The starting design is a 68-residue minibinder of three helices, set against a surface made mostly of loops on a redoxin domain-containing protein from the Terrabacteria group. All structures and binding effects described here are inferred by computation, and none is an experimental observation.

Target sequence: MSVSIGQVAPDFSLPDQTGEAVSRADLTGSRALIVFIPFPFTSVCDGEVCAIRDNFTDLSDLNARVVVITCHARPTNARWASEHSLNHPVLSDFWPHGAVATEYGVFNEQLGVATRSTFVLDENGVVRDIISSESLGAAREHDAYAAALAAV

Starting binder sequence: GRYRVYRELLERALEKYGGDEDLFQEKMAEVQDEAFEYYEELSEEEEEEDYEEAIEERSRAIERLLRR

Modelled complex:
Amino acid sequence: MSVSIGQVAPDFSLPDQTGEAVSRADLTGSRALIVFIPFPFTSVCDGEVCAIRDNFTDLSDLNARVVVITCHARPTNARWASEHSLNHPVLSDFWPHGAVATEYGVFNEQLGVATRSTFVLDENGVVRDIISSESLGAAREHDAYAAALAAV
Amino acid sequence: GRYRVYRELLERALEKYGGDEDLFQEKMAEVQDEAFEYYEELSEEEEEEDYEEAIEERSRAIERLLRR
């Protein structure tokens, strides 16, 4: 099932890199980004999460929350988050494999990873924008996130 | 395709570990770590072929674990 602008984003409950469960409901009360990332420890993906880390002031000024979701095991996410000193949750959609990414319509069945898609939510968990890359090698621009959040 | 094989191997690995998801996650993280080292050497542009090779390497690593 795909997710459309104007719908409440599908529920989930996934462990972050420390093992703490984070749910879609936990994001209610503030604007939010749900950032799907295909493959930890790769050049484009590393660049994207480092940009989020380095520009957190932009997100904080907008009173927005961010979670990253991968289809990789929690210990993989933990090592990745540690290596890049990430200060935002990295959620593991590993088992059942890619189930949340599938529900959001962003699971790549050929490659077994999530696509580069970001869901922009308002304070009620309603999807207000979807920002996607057209290819695995094309990073999403951090300026687009700030602009999309400001328009919510 | 290659993901279908990987997914089937993941299911067999979980069964091998008695449905213990914590152990399963730890073992599959080891598999993923091996594939990432190979992938980092190959992928400056992150082409689909590079991702497909990473899945195949993960599948081979799971097959080795299942034989132990």

The binder's first helix lies along target Phe94, Trp95 and His97. Its second helix runs from that aromatic patch past target residues 72 to 79 and on to target Phe41 and Thr42. The following loop places binder Glu46 beside target Thr42 and Arg116, and the third helix covers target Phe39 and Leu111. This is our first working design, and each step is compared with the working design of the moment.

## Step 1: Threonine at 51

What happens when p.Tyr51Thr puts a smaller hydroxyl-bearing residue in the third helix?

Prediction: The modelled interaction gets much weaker. Binder Tyr51 rests against target Phe39, Leu111 and Leu136, whereas the threonine variant cannot be placed reliably on the target. Threonine may be too short to reach these hydrophobic residues, and its branching near the backbone may suit the helix poorly. Tyr51 stays.

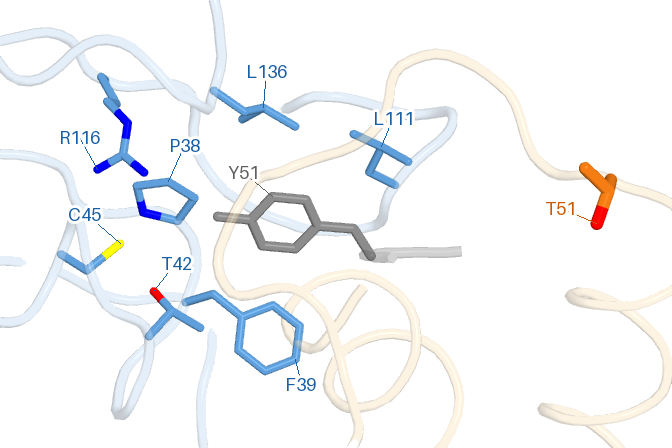
The p.Tyr51Thr variant is laid onto the earlier pose, with the old side chain gray, the new one orange, and target residues including Phe39, Leu111 and Leu136 blue. Throughout, dashed lines are the polar contacts of just the one model drawn; the text follows the consensus of the predictions, so the two can differ.

## Step 2: Lysine at 51

How does a long, charged side chain fare in the same place, with p.Tyr51Lys?

Prediction: The variant performs about the same in silico. Of tyrosine's partners, lysine keeps only target Leu111. Elsewhere, binder Arg58 gains a hydrogen bond to the backbone of that leucine, while binder Glu46 loses its hold on target Thr42 and Ser43. Lysine's long carbon chain may partly stand in for the ring, which suggests that reach matters more than aromaticity. The working design keeps tyrosine.

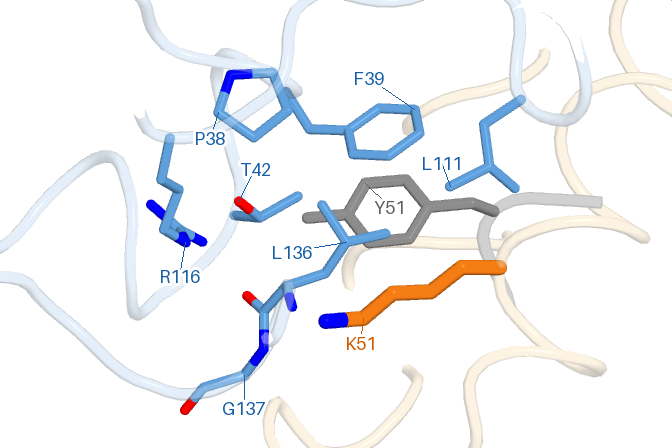
The mutation p.Tyr51Lys is shown near target Phe39, Thr42, Leu111 and Leu136.

## Step 3: Phenylalanine at 7

What should we expect when p.Arg7Phe trades a charge for a ring in the first helix?

Prediction: This design is far less likely to bind, by the model. Binder Arg7 lies against target Trp95 and His97, and with phenylalanine no dependable arrangement of the complex emerges. Arginine can lie along a ring while leaving its charged tip in water, something a rigid phenyl group may be unable to imitate here. Arg7 is retained.

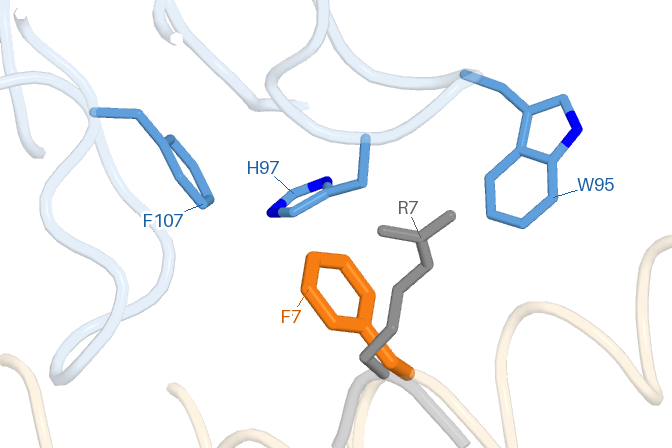
The mutation p.Arg7Phe appears with target Trp95, His97 and Phe107.

## Step 4: Leucine at 24

In the second helix, p.Phe24Leu exchanges an aromatic side chain for an aliphatic one. What follows?

Prediction: The mutation is expected to hurt badly. Binder Phe24 nestles against target Phe94 and Trp95, and the leucine variant finds no convincing binding position. The broad face of the ring probably fits this patch in a way that hydrophobicity alone cannot replace. Phe24 remains.

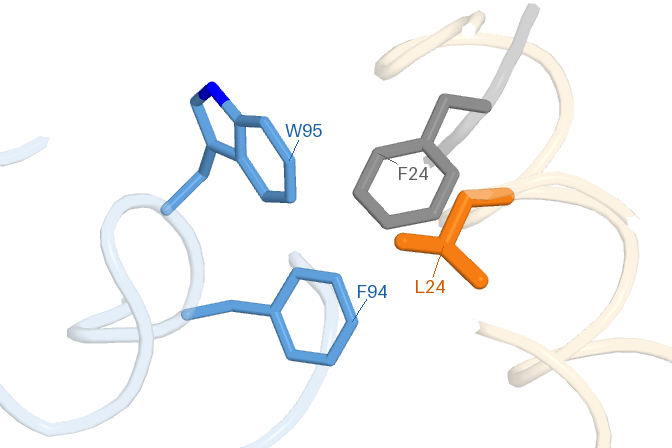
The mutation p.Phe24Leu is drawn beside target Phe94 and Trp95.

## Step 5: Lysine at 40

What does a charge reversal in the second helix, p.Glu40Lys, do?

Prediction: The modelled interaction is essentially unchanged. Binder Glu40 only grazes target Phe41, and lysine makes no lasting contact, although binder Tyr39 now touches target Phe39. A position so peripheral seems indifferent to the sign of its charge. The mutation is not carried forward.

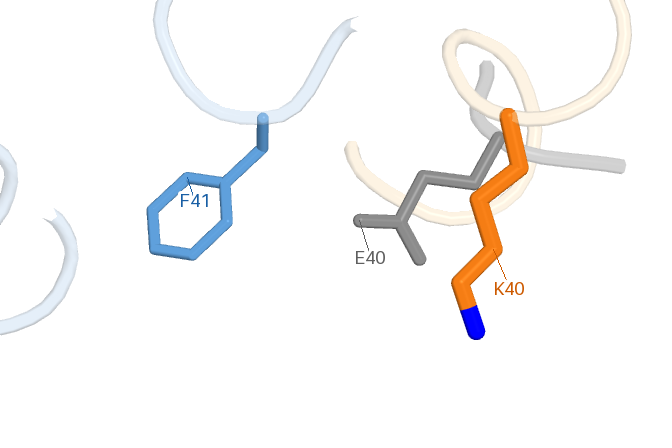
The mutation p.Glu40Lys is shown with target Phe41.

## Step 6: Methionine at 39

Next door, p.Tyr39Met replaces a ring with a flexible chain. Which way does the result go?

Prediction: The variant outperforms the working design in silico. Binder Tyr39 leans on target Thr42, while methionine meets target Phe39 instead. Methionine's flexible, sulfur-containing chain often sits well against aromatic rings, so this is plausibly a better matched pairing. Met39 enters the working design.

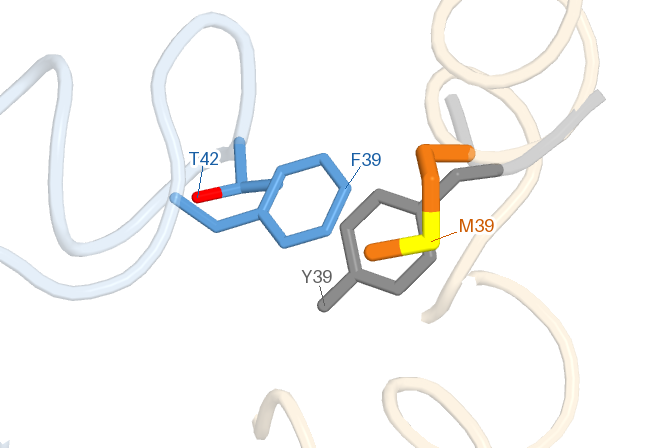
The mutation p.Tyr39Met appears alongside target Phe39 and Thr42.

## Step 7: Valine at 14

How does the design respond when p.Leu14Val shortens a side chain in the first helix?

Prediction: It is about as likely to bind as before, by the model. Both leucine and valine reach target Trp95. Binder Gln25 loses its packing against target Ala73 and Phe94, and binder Phe36 parts from target Pro40, at no evident net cost. A smaller hydrophobic group appears sufficient here, but the working design keeps Leu14.

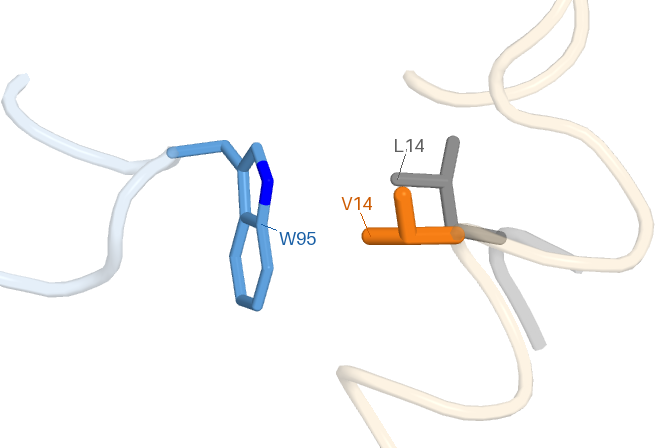
The mutation p.Leu14Val is drawn next to target Trp95.

## Step 8: Leucine at 39

What if p.Met39Leu substitutes another hydrophobic residue of similar size?

Prediction: The variant is expected to be a weaker binder. Leucine still touches target Phe39, as methionine does, but binder Tyr51 loses contact with target Val113. Since both tyrosine and leucine trail methionine, a slender, unbranched chain may fit best at this spot. Met39 stays.

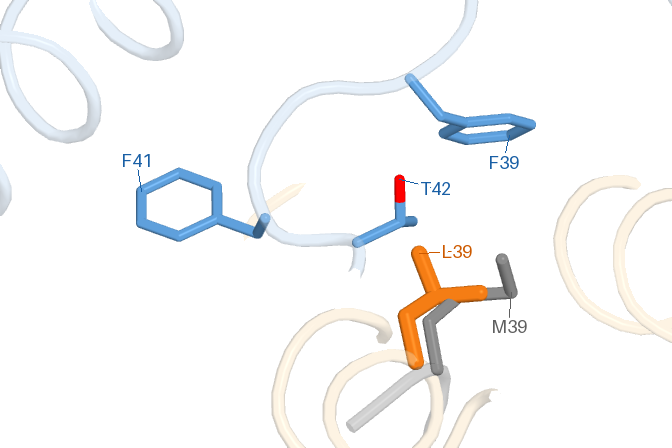
The mutation p.Met39Leu is shown with target Phe39, Phe41 and Thr42.

## Step 9: Isoleucine at 46

In the binder's loop, p.Glu46Ile turns an acidic residue into a hydrophobic one. What is your guess?

Prediction: The mutation is expected to make little difference. Binder Glu46 touches target Thr42 and Val44, forms a salt bridge with target Arg116, and hydrogen bonds to target Thr42 and the backbone of Ser43 and Val44. Its own backbone also bonds to that of target Gly137. Isoleucine keeps only a nonpolar contact with Thr42. Perhaps those polar bonds do little more than repay the cost of displacing water. Glu46 remains in place.

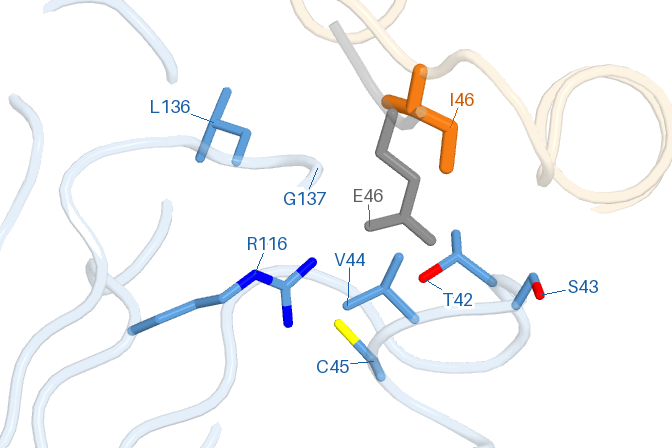
The mutation p.Glu46Ile appears among target Thr42, Ser43, Val44, Arg116 and Gly137.

## Step 10: Glutamine at 36

What comes of replacing a ring in the second helix with an amide, through p.Phe36Gln?

Prediction: The two designs are roughly level in silico. Binder Phe36 fits among target Phe39, Pro40, Phe41, His72 and Thr76. Glutamine keeps only Phe41 but adds a hydrogen bond to its backbone, which may offset the lost packing. The working design continues with Phe36.

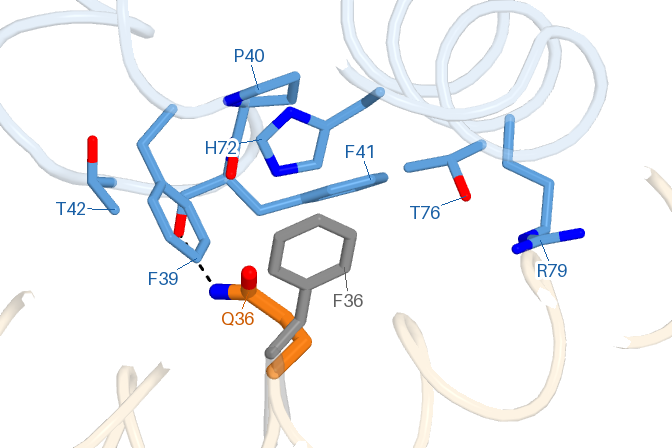
The mutation p.Phe36Gln is drawn with target Phe39, Pro40, Phe41, His72 and Thr76.

## Step 11: Leucine at 25

And if an amide in the same helix becomes hydrophobic, as in p.Gln25Leu?

Prediction: The modelled interaction gets weaker. Binder Gln25 touches target Ala73 and Phe94 and hydrogen bonds to the backbone of target Arg74. Leucine retains just Phe94, and binder Phe36 also loses target Phe39, Pro40 and Thr76. The hydrogen bond, which leucine's side chain cannot make, may help seat the whole helix. Gln25 is kept.

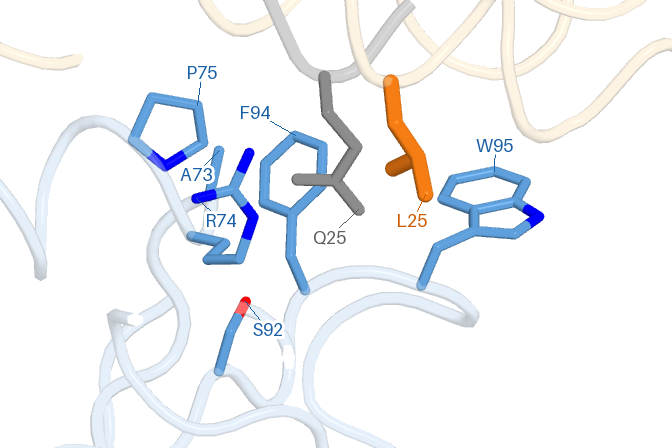
The mutation p.Gln25Leu is shown near target Ala73, Arg74, Pro75 and Phe94.

## Step 12: Phenylalanine at 29

What does p.Ala29Phe, which offers more hydrophobic surface on the second helix, do to the design?

Prediction: It underperforms in silico by a wide margin. Binder Ala29 sits against target Pro75, and the phenylalanine variant has no trustworthy bound structure. The likely reason is crowding, since a gap that suits a methyl group may have no room for a ring. Ala29 stays.

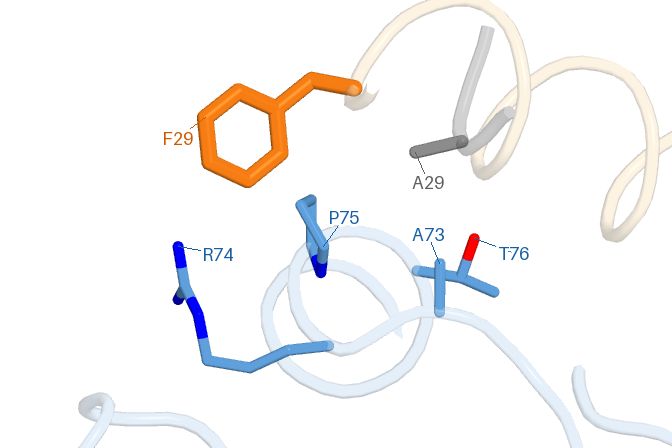
The p.Ala29Phe variant is laid onto the earlier pose beside target Ala73, Arg74, Pro75 and Thr76.

## Step 13: Alanine at 24

How does p.Phe24Ala, which leaves a methyl group in place of the ring, turn out?

Prediction: The variant is expected to be a much weaker binder. Where phenylalanine meets target Phe94 and Trp95, alanine holds no consistent contact. Taken with the leucine result, this suggests that the patch needs a large, flat partner. Phe24 is again retained.

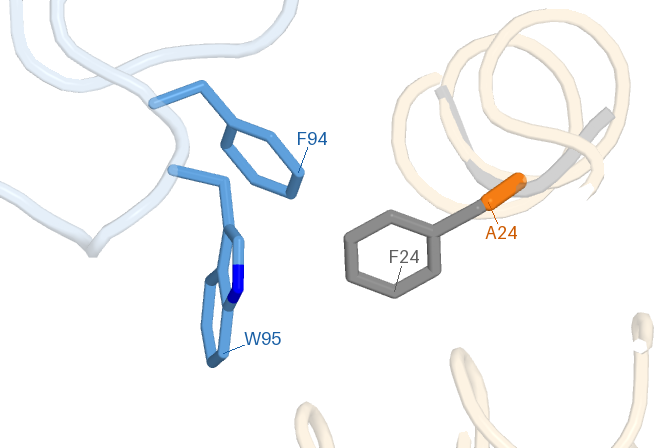
The mutation p.Phe24Ala appears with target Phe94 and Trp95.

## Step 14: Glutamate at 32

With p.Gln32Glu, a side chain in the second helix keeps its shape and gains a charge. What is the effect?

Prediction: The modelled interaction gets stronger. Both residues lie against target His72 and hydrogen bond to target Thr76 and the backbone of target Ala73. Elsewhere, binder Glu46 loses its bond to the backbone of target Val44, and binder Arg58 leaves target Phe39. The contacts alone do not explain the gain, though a carboxylate may accept hydrogen bonds more strongly than an amide. Glu32 joins Met39 in the working design.

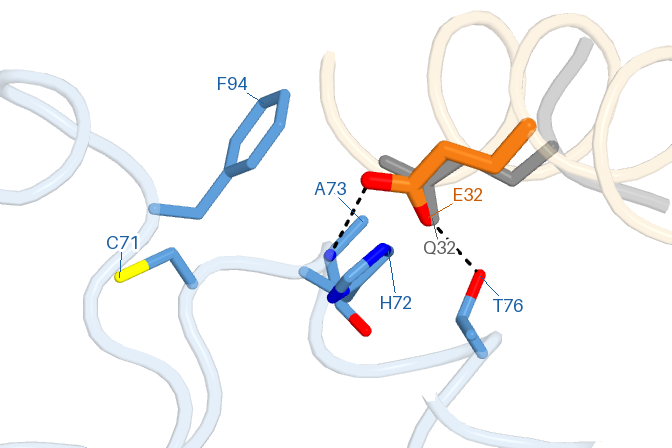
The mutation p.Gln32Glu is drawn with target His72, Ala73 and Thr76.

## Step 15: Isoleucine at 65

Near the end of the third helix, p.Leu65Ile swaps one isomer for another. What do you expect?

Prediction: The mutation is expected to hurt. Neither residue makes sustained contact with the target, and binder Tyr51 even gains a contact with target Pro38, so the interface offers no clear explanation. Isoleucine's lower preference for helices could unsettle the binder's own fold. Leu65 remains.

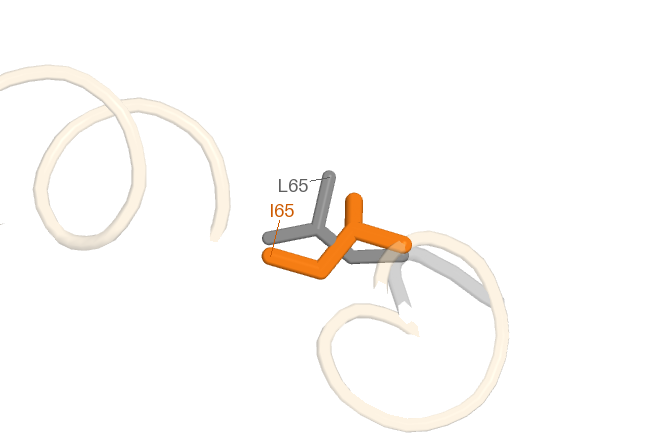
The mutation p.Leu65Ile is shown with no target residue close enough to draw.

## Step 16: Valine at 32

What happens when p.Glu32Val replaces the carboxylate with a compact hydrophobic group?

Prediction: The design is less likely to bind, by the model. Valine gives up the hydrogen bonds to target Ala73 and Thr76 and only brushes target His72 and Thr76. Binder Glu46 and Arg58 recover the contacts lost in step 14, apparently without making up the difference. This position seems to need both reach and a hydrogen bond acceptor, and Glu32 stays.

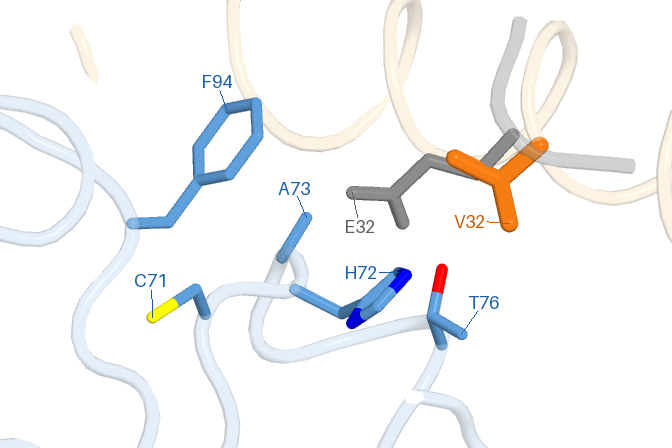
The mutation p.Glu32Val appears near target His72, Ala73 and Thr76.

## The resulting design

The best design overall carries p.Gln32Glu/p.Tyr39Met. It is expected to be a stronger binder than the starting design, and its interface is predicted with confidence.

Final binder sequence: GRYRVYRELLERALEKYGGDEDLFQEKMAEVEDEAFEYMEELSEEEEEEDYEEAIEERSRAIERLLRR

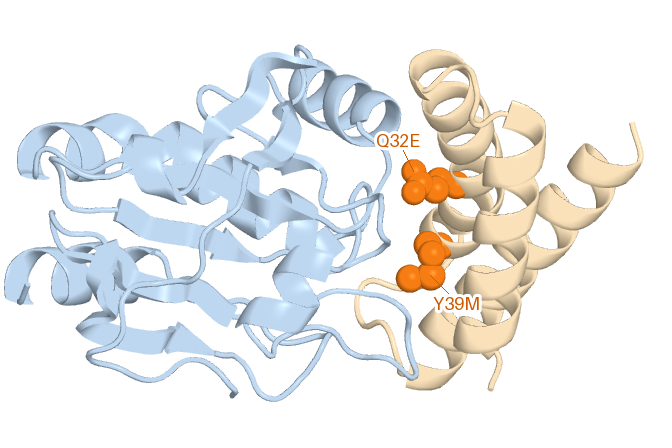
The whole final complex shows the target in pale blue and the binder in pale orange, with the side chains changed by p.Gln32Glu/p.Tyr39Met as orange spheres.

## What does this target want from a binder?

At the patch formed by target Phe94, Trp95 and His97, the predictions favor an aromatic ring at binder position 24 and arginine over phenylalanine at 7. Along target residues 72 to 76, they favor binder Gln25 and Glu32 for hydrogen bonding, with a small alanine between them at 29. Around target Phe39 and Leu111, they favor a flexible methionine at binder position 39 and a side chain with reach, such as tyrosine or lysine, at 51.

Binder positions 14, 36, 40 and 46 each tolerate the one substitution tried, even where extensive contacts disappear. The predictions argue against shrinking binder Phe24, adding a ring at 7 or 29, making 25 or 32 hydrophobic, and placing leucine at 39, threonine at 51 or, even away from the interface, isoleucine at 65.